# Substitutions in a minibinder against aspartate 1-decarboxylase

The target is aspartate 1-decarboxylase from Mucilaginibacter.

Target sequence: MDLTSSLLKSEIQYVLVNRIYPDGEDYLLLDEEILEAAKILENERVLIFNHNNGATFETYVLKAGKGSHACFVCGSATRLVHAGDHINILSYARWVTGPPPTEYPFIIVLFKNQLPLQH

Starting binder sequence: MDRESPLILYPADGREVIVWLDEDGNFVDANDRVVDIEEYRYRRGGQLYRIRPEDVEENDDYAVIRAPPIR

Co-folded model of the target and the binder:
């Protein structure tokens, strides 16, 4: 059995939630361009912090179209988020063997302005 | 100027400052004064990070900061 730990790898700060969809499975649908910038994979489990109400929850990520500027919260997590809220998205790396490396860069995505939903 | 994504910085004297990225790629405080980001540290968990201009890649819409820990 290998020793594992979770280390914060990246965060996307203050993302505008465009829409919520309460039916169906829990996930966050996020613009692929932003996921690539943050080095977050499709189906990765992320931690969400809602700036508007202080709620936190975990969900997994699916890709929206590149350049869409989409940030949709889906499923039961929608009782913790409204459209128009701002969230942080935190991604963690798992370290499987040995002590975690201290030289890995931390990735931060900061917006200059909130981008309108395209489509 | 719209201000969206704050970044909280940690100075040597212990009092944090909140900055935002403006349209020109400057980090500014709440009074729209340009902050010399290299004089501050970004703190996350037990790690301190120094952000230098070369650590920041930006376009018109957002910036990606790749900050190695201070060590």
């Amino acid at each position: 059995m290998d020793l594992t730990s979770s280390l914060l790898k990246s965060e996307i700060q203050y993302v505008l939630v465009n829409r919520i969809y309460p039916d169906g499975e829990d996930y966050l649908l996020l613009d692929e361009e932003i996921l690539e910038a943050a080095k977050i994979l499709e189906n990765e489990r992320v931690l969400i912090f809602n700036h508007n109400n202080g709620a936190t929850f975990e969900t997994y990520v699916l890709k929206a179209g590149k350049g869409s500027h989409a940030c949709f919260v889906c499923g039961s997590a929608t009782r913790l988020v409204h459209a128009g809220d701002h969230i942080n998205i935190l991604s963690y790396a798992r370290w499987v063997t040995g002590p975690p490396p201290t030289e890995y860069p931390f990735i931060i995505v900061l917006f200059k302005n909130q981008l309108p939903l395209q489509h | 100027m719209d201000r969206e994504s704050p970044l909280i910085l940690y100075p040597a004297d212990g009092r944090e400052v909140i900055v935002w990225l403006d349209e020109d790629g400057n980090f500014v405080d709440a009074n729209d004064r340009v902050v010399d980001i290299e004089e501050y540290r970004y703190r996350r968990g037990g790690q301190l990070y120094r952000i230098r201009p070369e650590d920041v890649e930006e376009n018109d819409d957002y910036a990606v900061i790749r900050a190695p820990p201070i060590r």

All structures and binding outcomes described here were computed, and none was measured.

## Variant 1: positions 21 and 49

The binder received L to F at position 21 and Y to I at position 49, and computed binding went down sharply. L21 had rested against target K112, and Y49 against target F106. The variant could not be placed reliably on the target, so its contacts were unknown. Crowding at 21 or loss of the ring at 49 may have been responsible. The starting design remained the running best.

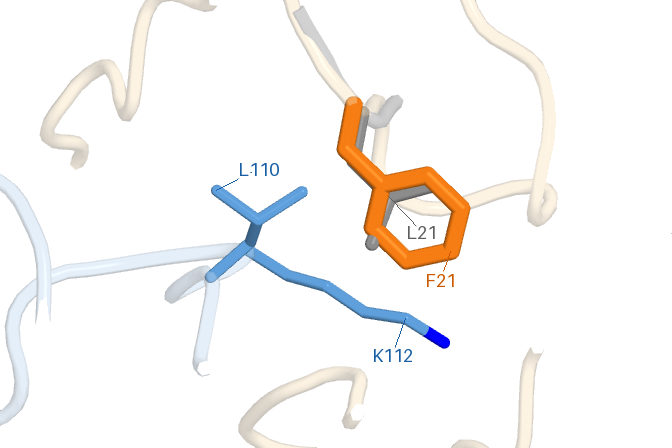
L to F at position 21 near target L110 and K112, with the old side chain gray, the new one orange and target residues blue. Here and below, any dashes link polar atoms that lie close in one sampled model; some don't hold up in repeat predictions, and the text doesn't count them.

## Variant 2: positions 22 and 62

With D to L at position 22 and Y to F at position 62, the binder was predicted to bind better. Residue 22 only grazed target K112 in either form. F62 lost the tyrosine's hydrogen bond to target E33 and its contact with I34, but still lay against E33, A37, V109 and F111, a largely nonpolar patch that suits a plain ring. Binder E23 also gained a hydrogen bond to target N113. Neither substitution could be credited alone, and both were carried forward.

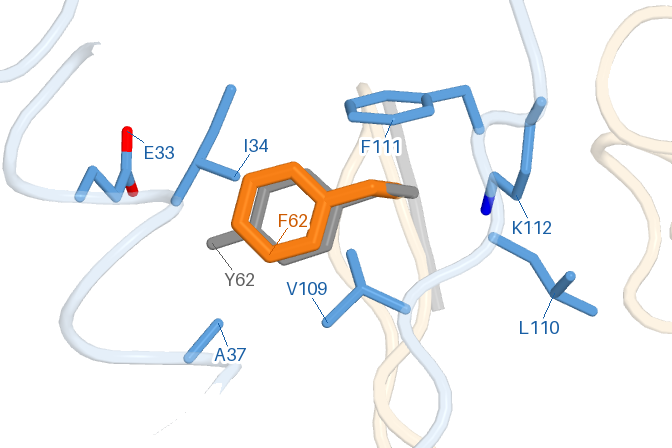
Y to F at position 62, with target E33, I34, A37, V109 and F111.

## Variant 3: position 65

The predicted effect of I to R at position 65 was strongly negative. I65, in the binder's last strand, had made a backbone hydrogen bond with target I108 while its side chain touched target L110. Arginine left no trustworthy model of the complex, probably because a long, charged side chain fitted poorly on this hydrophobic surface. The substitution was dropped.

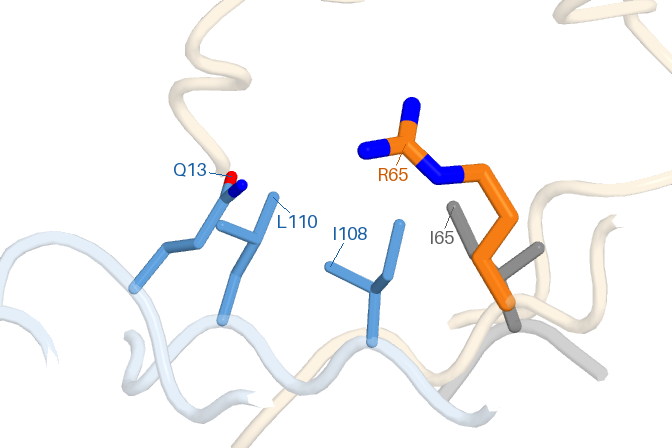
I to R at position 65, with target Q13, I108 and L110.

## Variant 4: positions 23 and 54

Computed binding went up with E to V at position 23 and E to S at position 54. Binder loop residue E23 had hydrogen-bonded to target N113, whereas V23 leaned on target K112 and formed a backbone hydrogen bond to it. Residue 54 had no consistent contact before or after. That made position 23 the likelier contributor, though it was not tested alone. This variant became the running best.

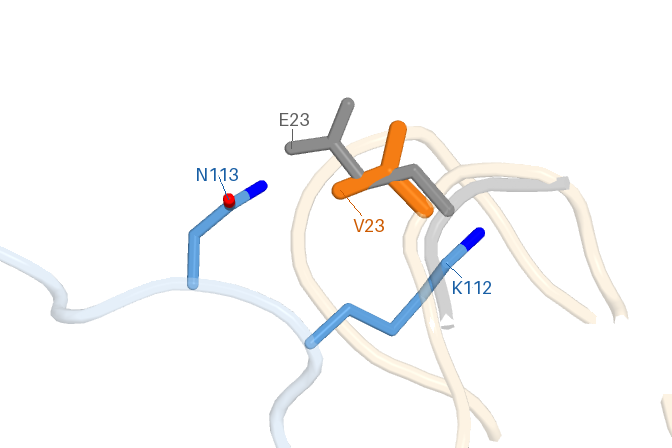
E to V at position 23, with target K112 and N113.

## Variant 5: position 22

After L to Y at position 22, the binder was predicted to bind worse. Both side chains merely brushed target K112, and the differences lay elsewhere. Binder S5 and V23 lost backbone hydrogen bonds to target F111 and K112, respectively, although binder Y42 gained a hydrogen bond to target E11. The larger ring may have shifted how the binder sat, and leucine was kept.

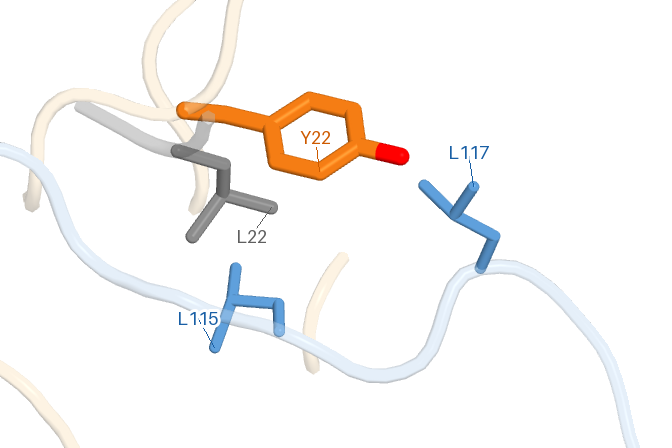
L to Y at position 22, with target L115 and L117.

## Variant 6: positions 4 and 65

Combining E to L at position 4 with I to W at position 65 sent computed binding far down. Binder E4 had lain along target residues F111 to Q114, hydrogen-bonding to the Q114 backbone, which a leucine side chain cannot do. Tryptophan may also have been too bulky beside target L110. The modelled complex was too uncertain to distinguish these explanations, and the running best stood.

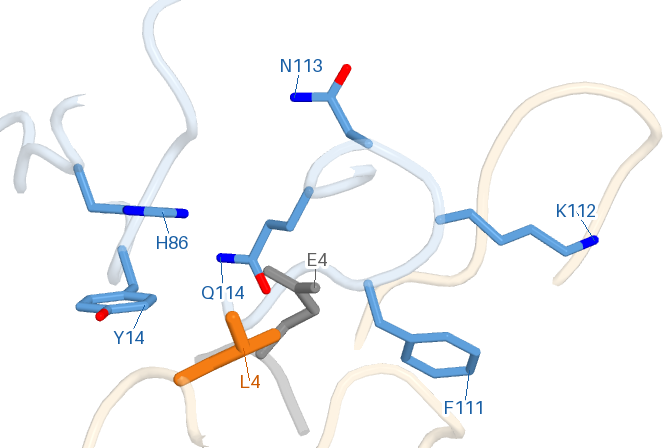
E to L at position 4, with target H86, F111, K112, N113 and Q114.

## Variant 7: positions 58 and 65

The variant with E to W at position 58 and I to P at position 65 was predicted to bind much worse. No dependable binding arrangement emerged. Tryptophan could not reproduce the salt bridge from binder E58 to target K112. Proline, which lacks a backbone NH, would be expected to disturb the strand pairing with target I108. Either could have done the damage, and neither was kept.

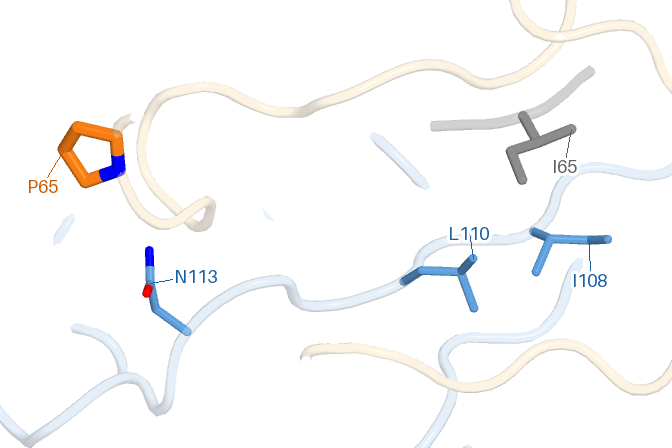
I to P at position 65 near target I108 and L110, with the variant superimposed on the earlier design's pose.

## Variant 8: positions 4 and 7

E to D at position 4 and L to I at position 7 together had a large negative predicted effect. The shorter D4 formed a salt bridge with target K112 but gave up its contacts with F111, N113 and Q114. I7 still touched target L110, while binder S5 lost its contacts with target Q13 and L110. Even these conservative substitutions appeared to reseat the binder's N-terminal segment, and both were discarded.

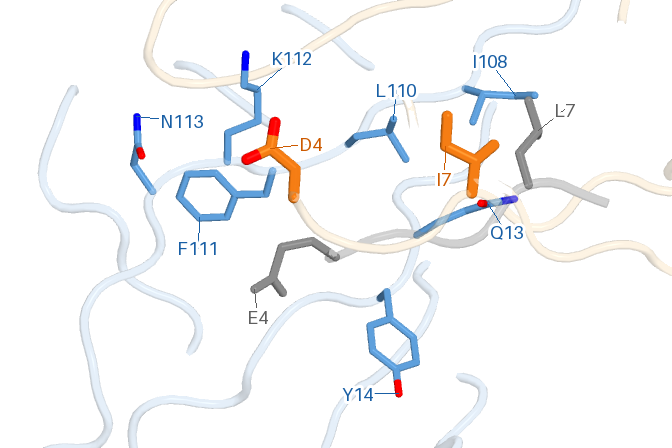
E to D at position 4 and L to I at position 7, with target Q13, L110, F111, K112 and N113.

## Variant 9: positions 7 and 21

Computed binding fell steeply with L to E at position 7 and L to K at position 21. These binder strand leucines had touched target L110 and K112, respectively, and neither replacement kept a stable contact. Binder E4 also came away from target F111, K112 and N113. Charged groups were plausibly poor substitutes for the nonpolar surface here, and the running best was unchanged.

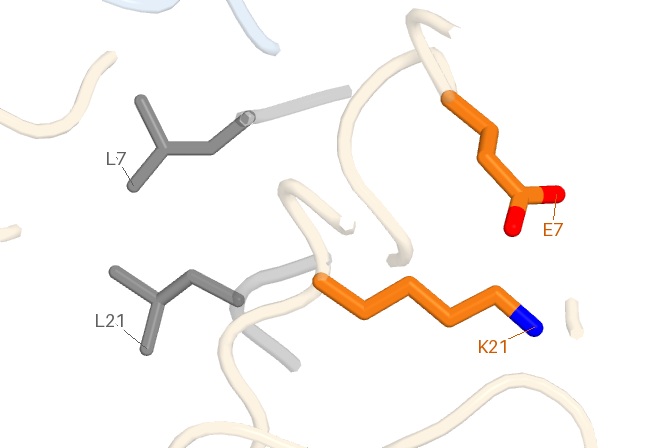
L to E at position 7 and L to K at position 21, with the old binder superimposed on the new pose and no target residue near enough to show.

## Variant 10: position 66

R to Y at position 66 left computed binding about the same. Binder R66 had touched target P105 while sitting near the like charge of target K39. Tyrosine removed that pairing, kept P105 and reached target I107. These apparent improvements brought no net predicted benefit, so arginine stayed.

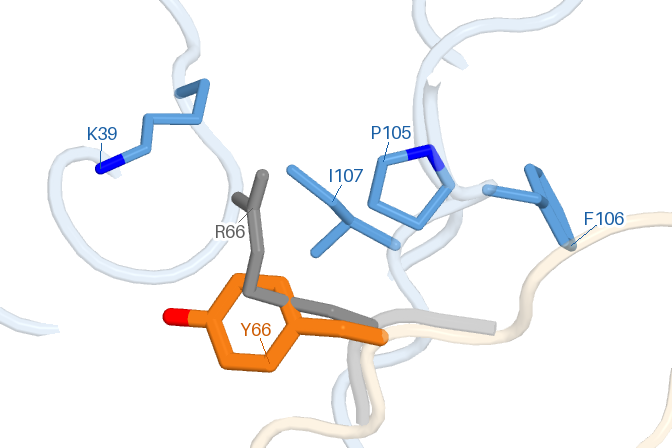
R to Y at position 66, with target K39, P105, F106 and I107.

## Variant 11: positions 65 and 69

The predicted effect was negative for I to L at position 65 with P to I at position 69. L65 preserved the backbone hydrogen bond to target I108 but no longer reached L110, suggesting that side-chain shape mattered as well as hydrophobicity. Binder residue 69 touched target E103 in both forms, though removing proline may have loosened its loop. The pair was not adopted.

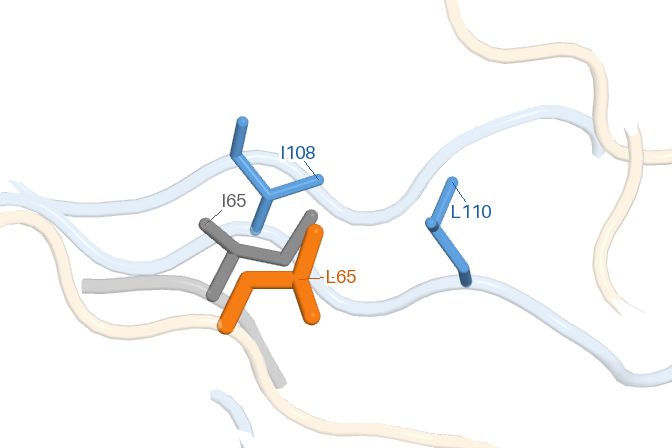
I to L at position 65, with target I108 and L110.

## Variant 12: position 59

With N to R at position 59, computed binding went up. This binder loop residue made the same backbone hydrogen bond to target K112 as before. Elsewhere, binder R3 and W20 gained contact with target N113, and binder E4 traded its packing against target F111, K112 and N113 for a backbone hydrogen bond to N113. Much of that rearrangement had also occurred in variant 11, so the contacts did not clearly explain the gain. R59 joined the running best.

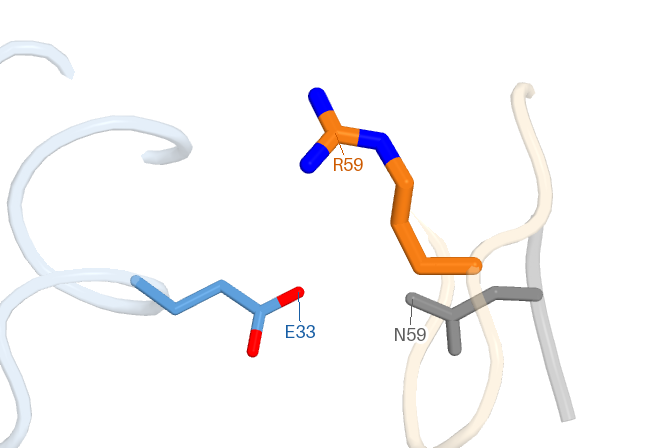
N to R at position 59, with target E33.

## Variant 13: positions 42 and 44

A binder carrying Y to V at position 42 and R to L at position 44 was predicted to bind worse. Y42 had hydrogen-bonded to target Q13 and covered F106 and I108, while V42 made no lasting contact. L44 touched target F106 and I108 but lost arginine's contact with L8 and its salt bridge to E11. This patch seemed to prefer long side chains offering both packing and a polar tip, and the originals were retained.

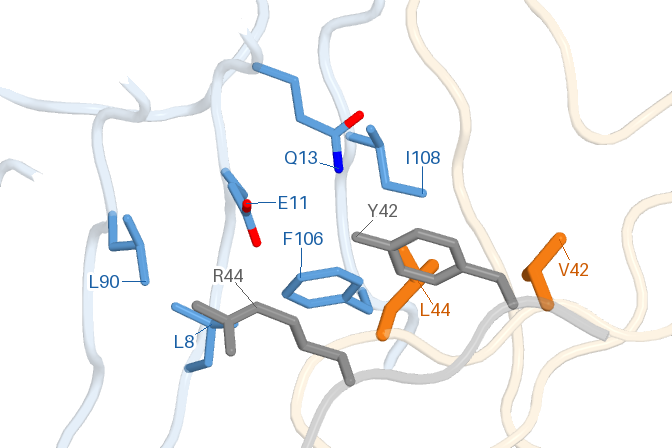
R to L at position 44 and Y to V at position 42, with target L8, E11, Q13, F106 and I108.

## Variant 14: position 24

D to E at position 24 had a strongly negative predicted effect. Binder D24 had rested on target L115, which E24 hardly reached. Binder V23, F27 and V64 also lost contact with target L115, L110 and A37, respectively. Since the charge was unchanged, the extra methylene may have upset the loop's shape and the binder's seating. Aspartate stayed.

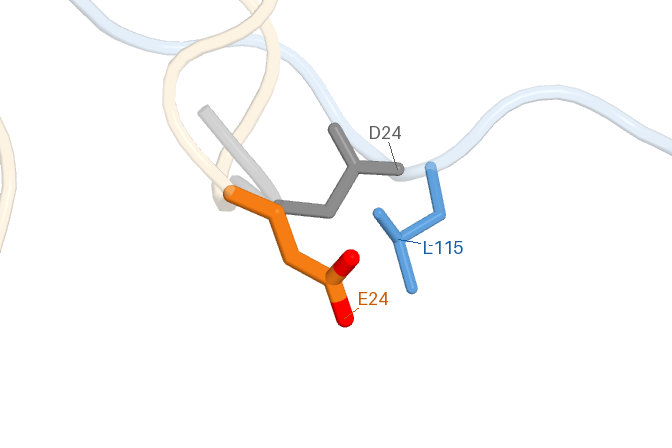
D to E at position 24, with target L115.

## Variant 15: position 15

The predicted effect of R to K at position 15 was neutral. Neither residue in this binder loop engaged the target consistently, and the positive charge was preserved, which fitted the lack of change. The running best kept R15.

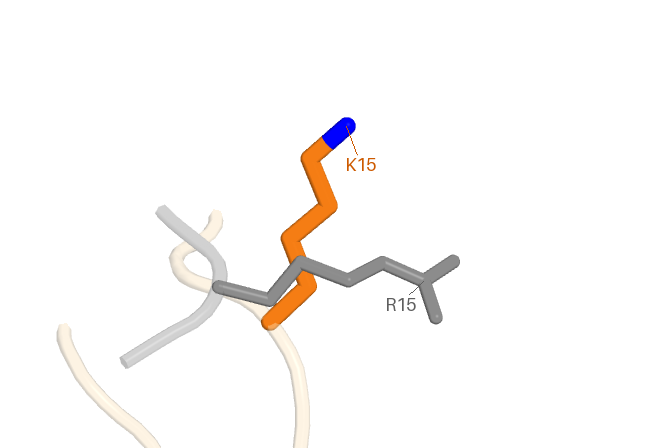
R to K at position 15, with no target residue close enough to show.

## Variant 16: position 3

Computed binding went down after R to L at position 3. Both side chains, near the binder's N-terminus, touched target N113, so the contacts did not account for the drop. Arginine may simply have suited this polar neighbor better, and it was retained.

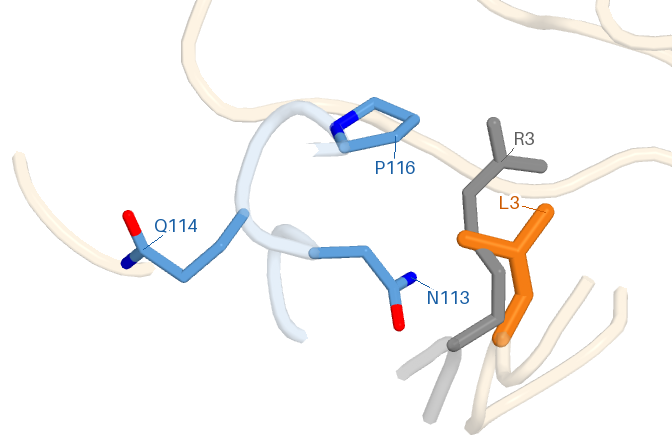
R to L at position 3, with target N113, Q114 and P116.

## Variant 17: positions 23 and 62

With V to D at position 23 and F to Y at position 62, the binder was predicted to bind about as well as the running best. D23 kept a backbone hydrogen bond with target N113 but lost valine's packing against K112, Q114 and L115. Y62 regained the hydrogen bond to target E33 and touched I34 instead of A37. The substitutions may have offset each other, or both may have mattered little. Neither was carried forward.

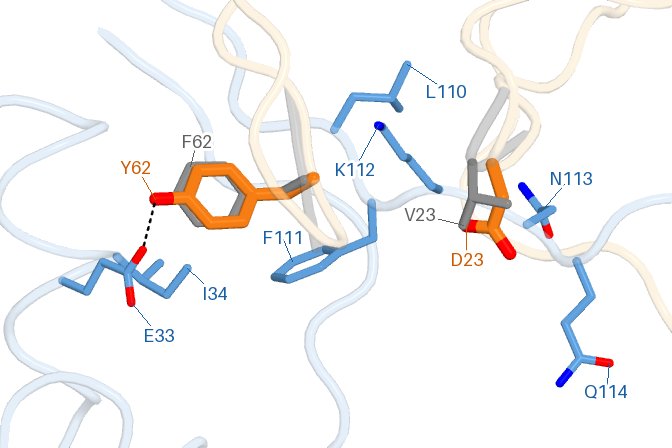
F to Y at position 62 and V to D at position 23, with target E33, I34, F111, K112 and N113.

## Variant 18: positions 7 and 65

L to I at position 7 with I to A at position 65 had a negative predicted effect. I7 still met target L110. A65 maintained the backbone hydrogen bond with target I108 but lost L110, as did binder L21. Thinner hydrophobic coverage of L110 was a plausible cause, although the substitutions were not separated. Both were dropped.

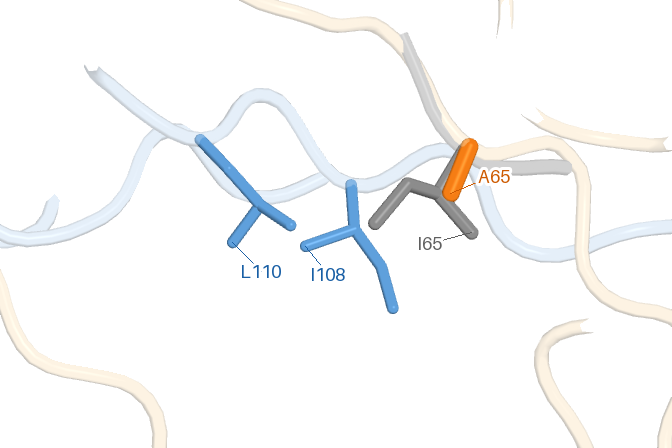
I to A at position 65, with target I108 and L110.

## The resulting design and the target's preferences

The best design overall was variant 12, which was predicted to bind far better than the start and had a confidently modelled interface. It carried D to L at position 22, E to V at position 23, E to S at position 54, N to R at position 59 and Y to F at position 62.

Final binder sequence: MDRESPLILYPADGREVIVWLLVDGNFVDANDRVVDIEEYRYRRGGQLYRIRPSDVEERDDFAVIRAPPIR

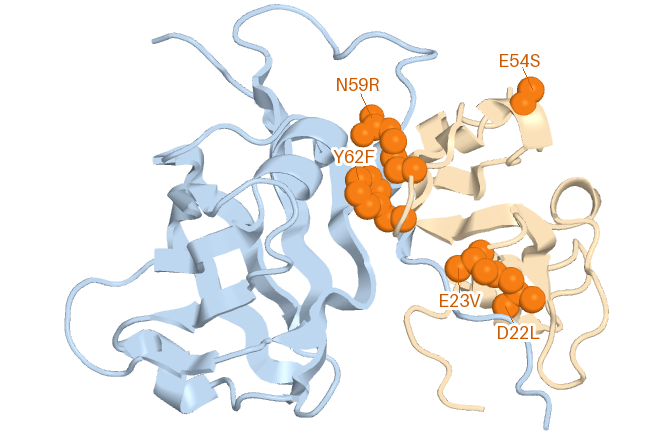
The whole final complex, with the target pale blue, the binder pale orange and side chains that differ from the start as orange spheres.

The predictions favored a binder that paired its backbone with the target, through binder D61, A63, I65 and A67 opposite target K112, L110, I108 and F106. They also favored aliphatic side chains around target L110, supplied by binder L7, L21 and I65. Every variant altering one of these side chains was predicted to bind worse, though only arginine at 65 was tested alone.

Around target F106, the favored binder residues were Y49, Y42 and R44, the latter two also offering polar tips to target Q13 and E11. Binder position 62 accommodated either aromatic residue tried against target V109 and F111. Along target K112 to L115, the models favored binder R3, E4, L22, D24, E58 and R59, with the evidence for E4 and E58 coming only from paired substitutions. Binder positions 15 and 66 tolerated the replacements tried.

The predictions argued against putting charge on the L110 patch, placing proline or great bulk in the pairing strand, and replacing Y42 and R44 with small nonpolar residues. They also cautioned against assuming that a conservative substitution is safe, since D to E at binder position 24 was enough to lower computed binding sharply.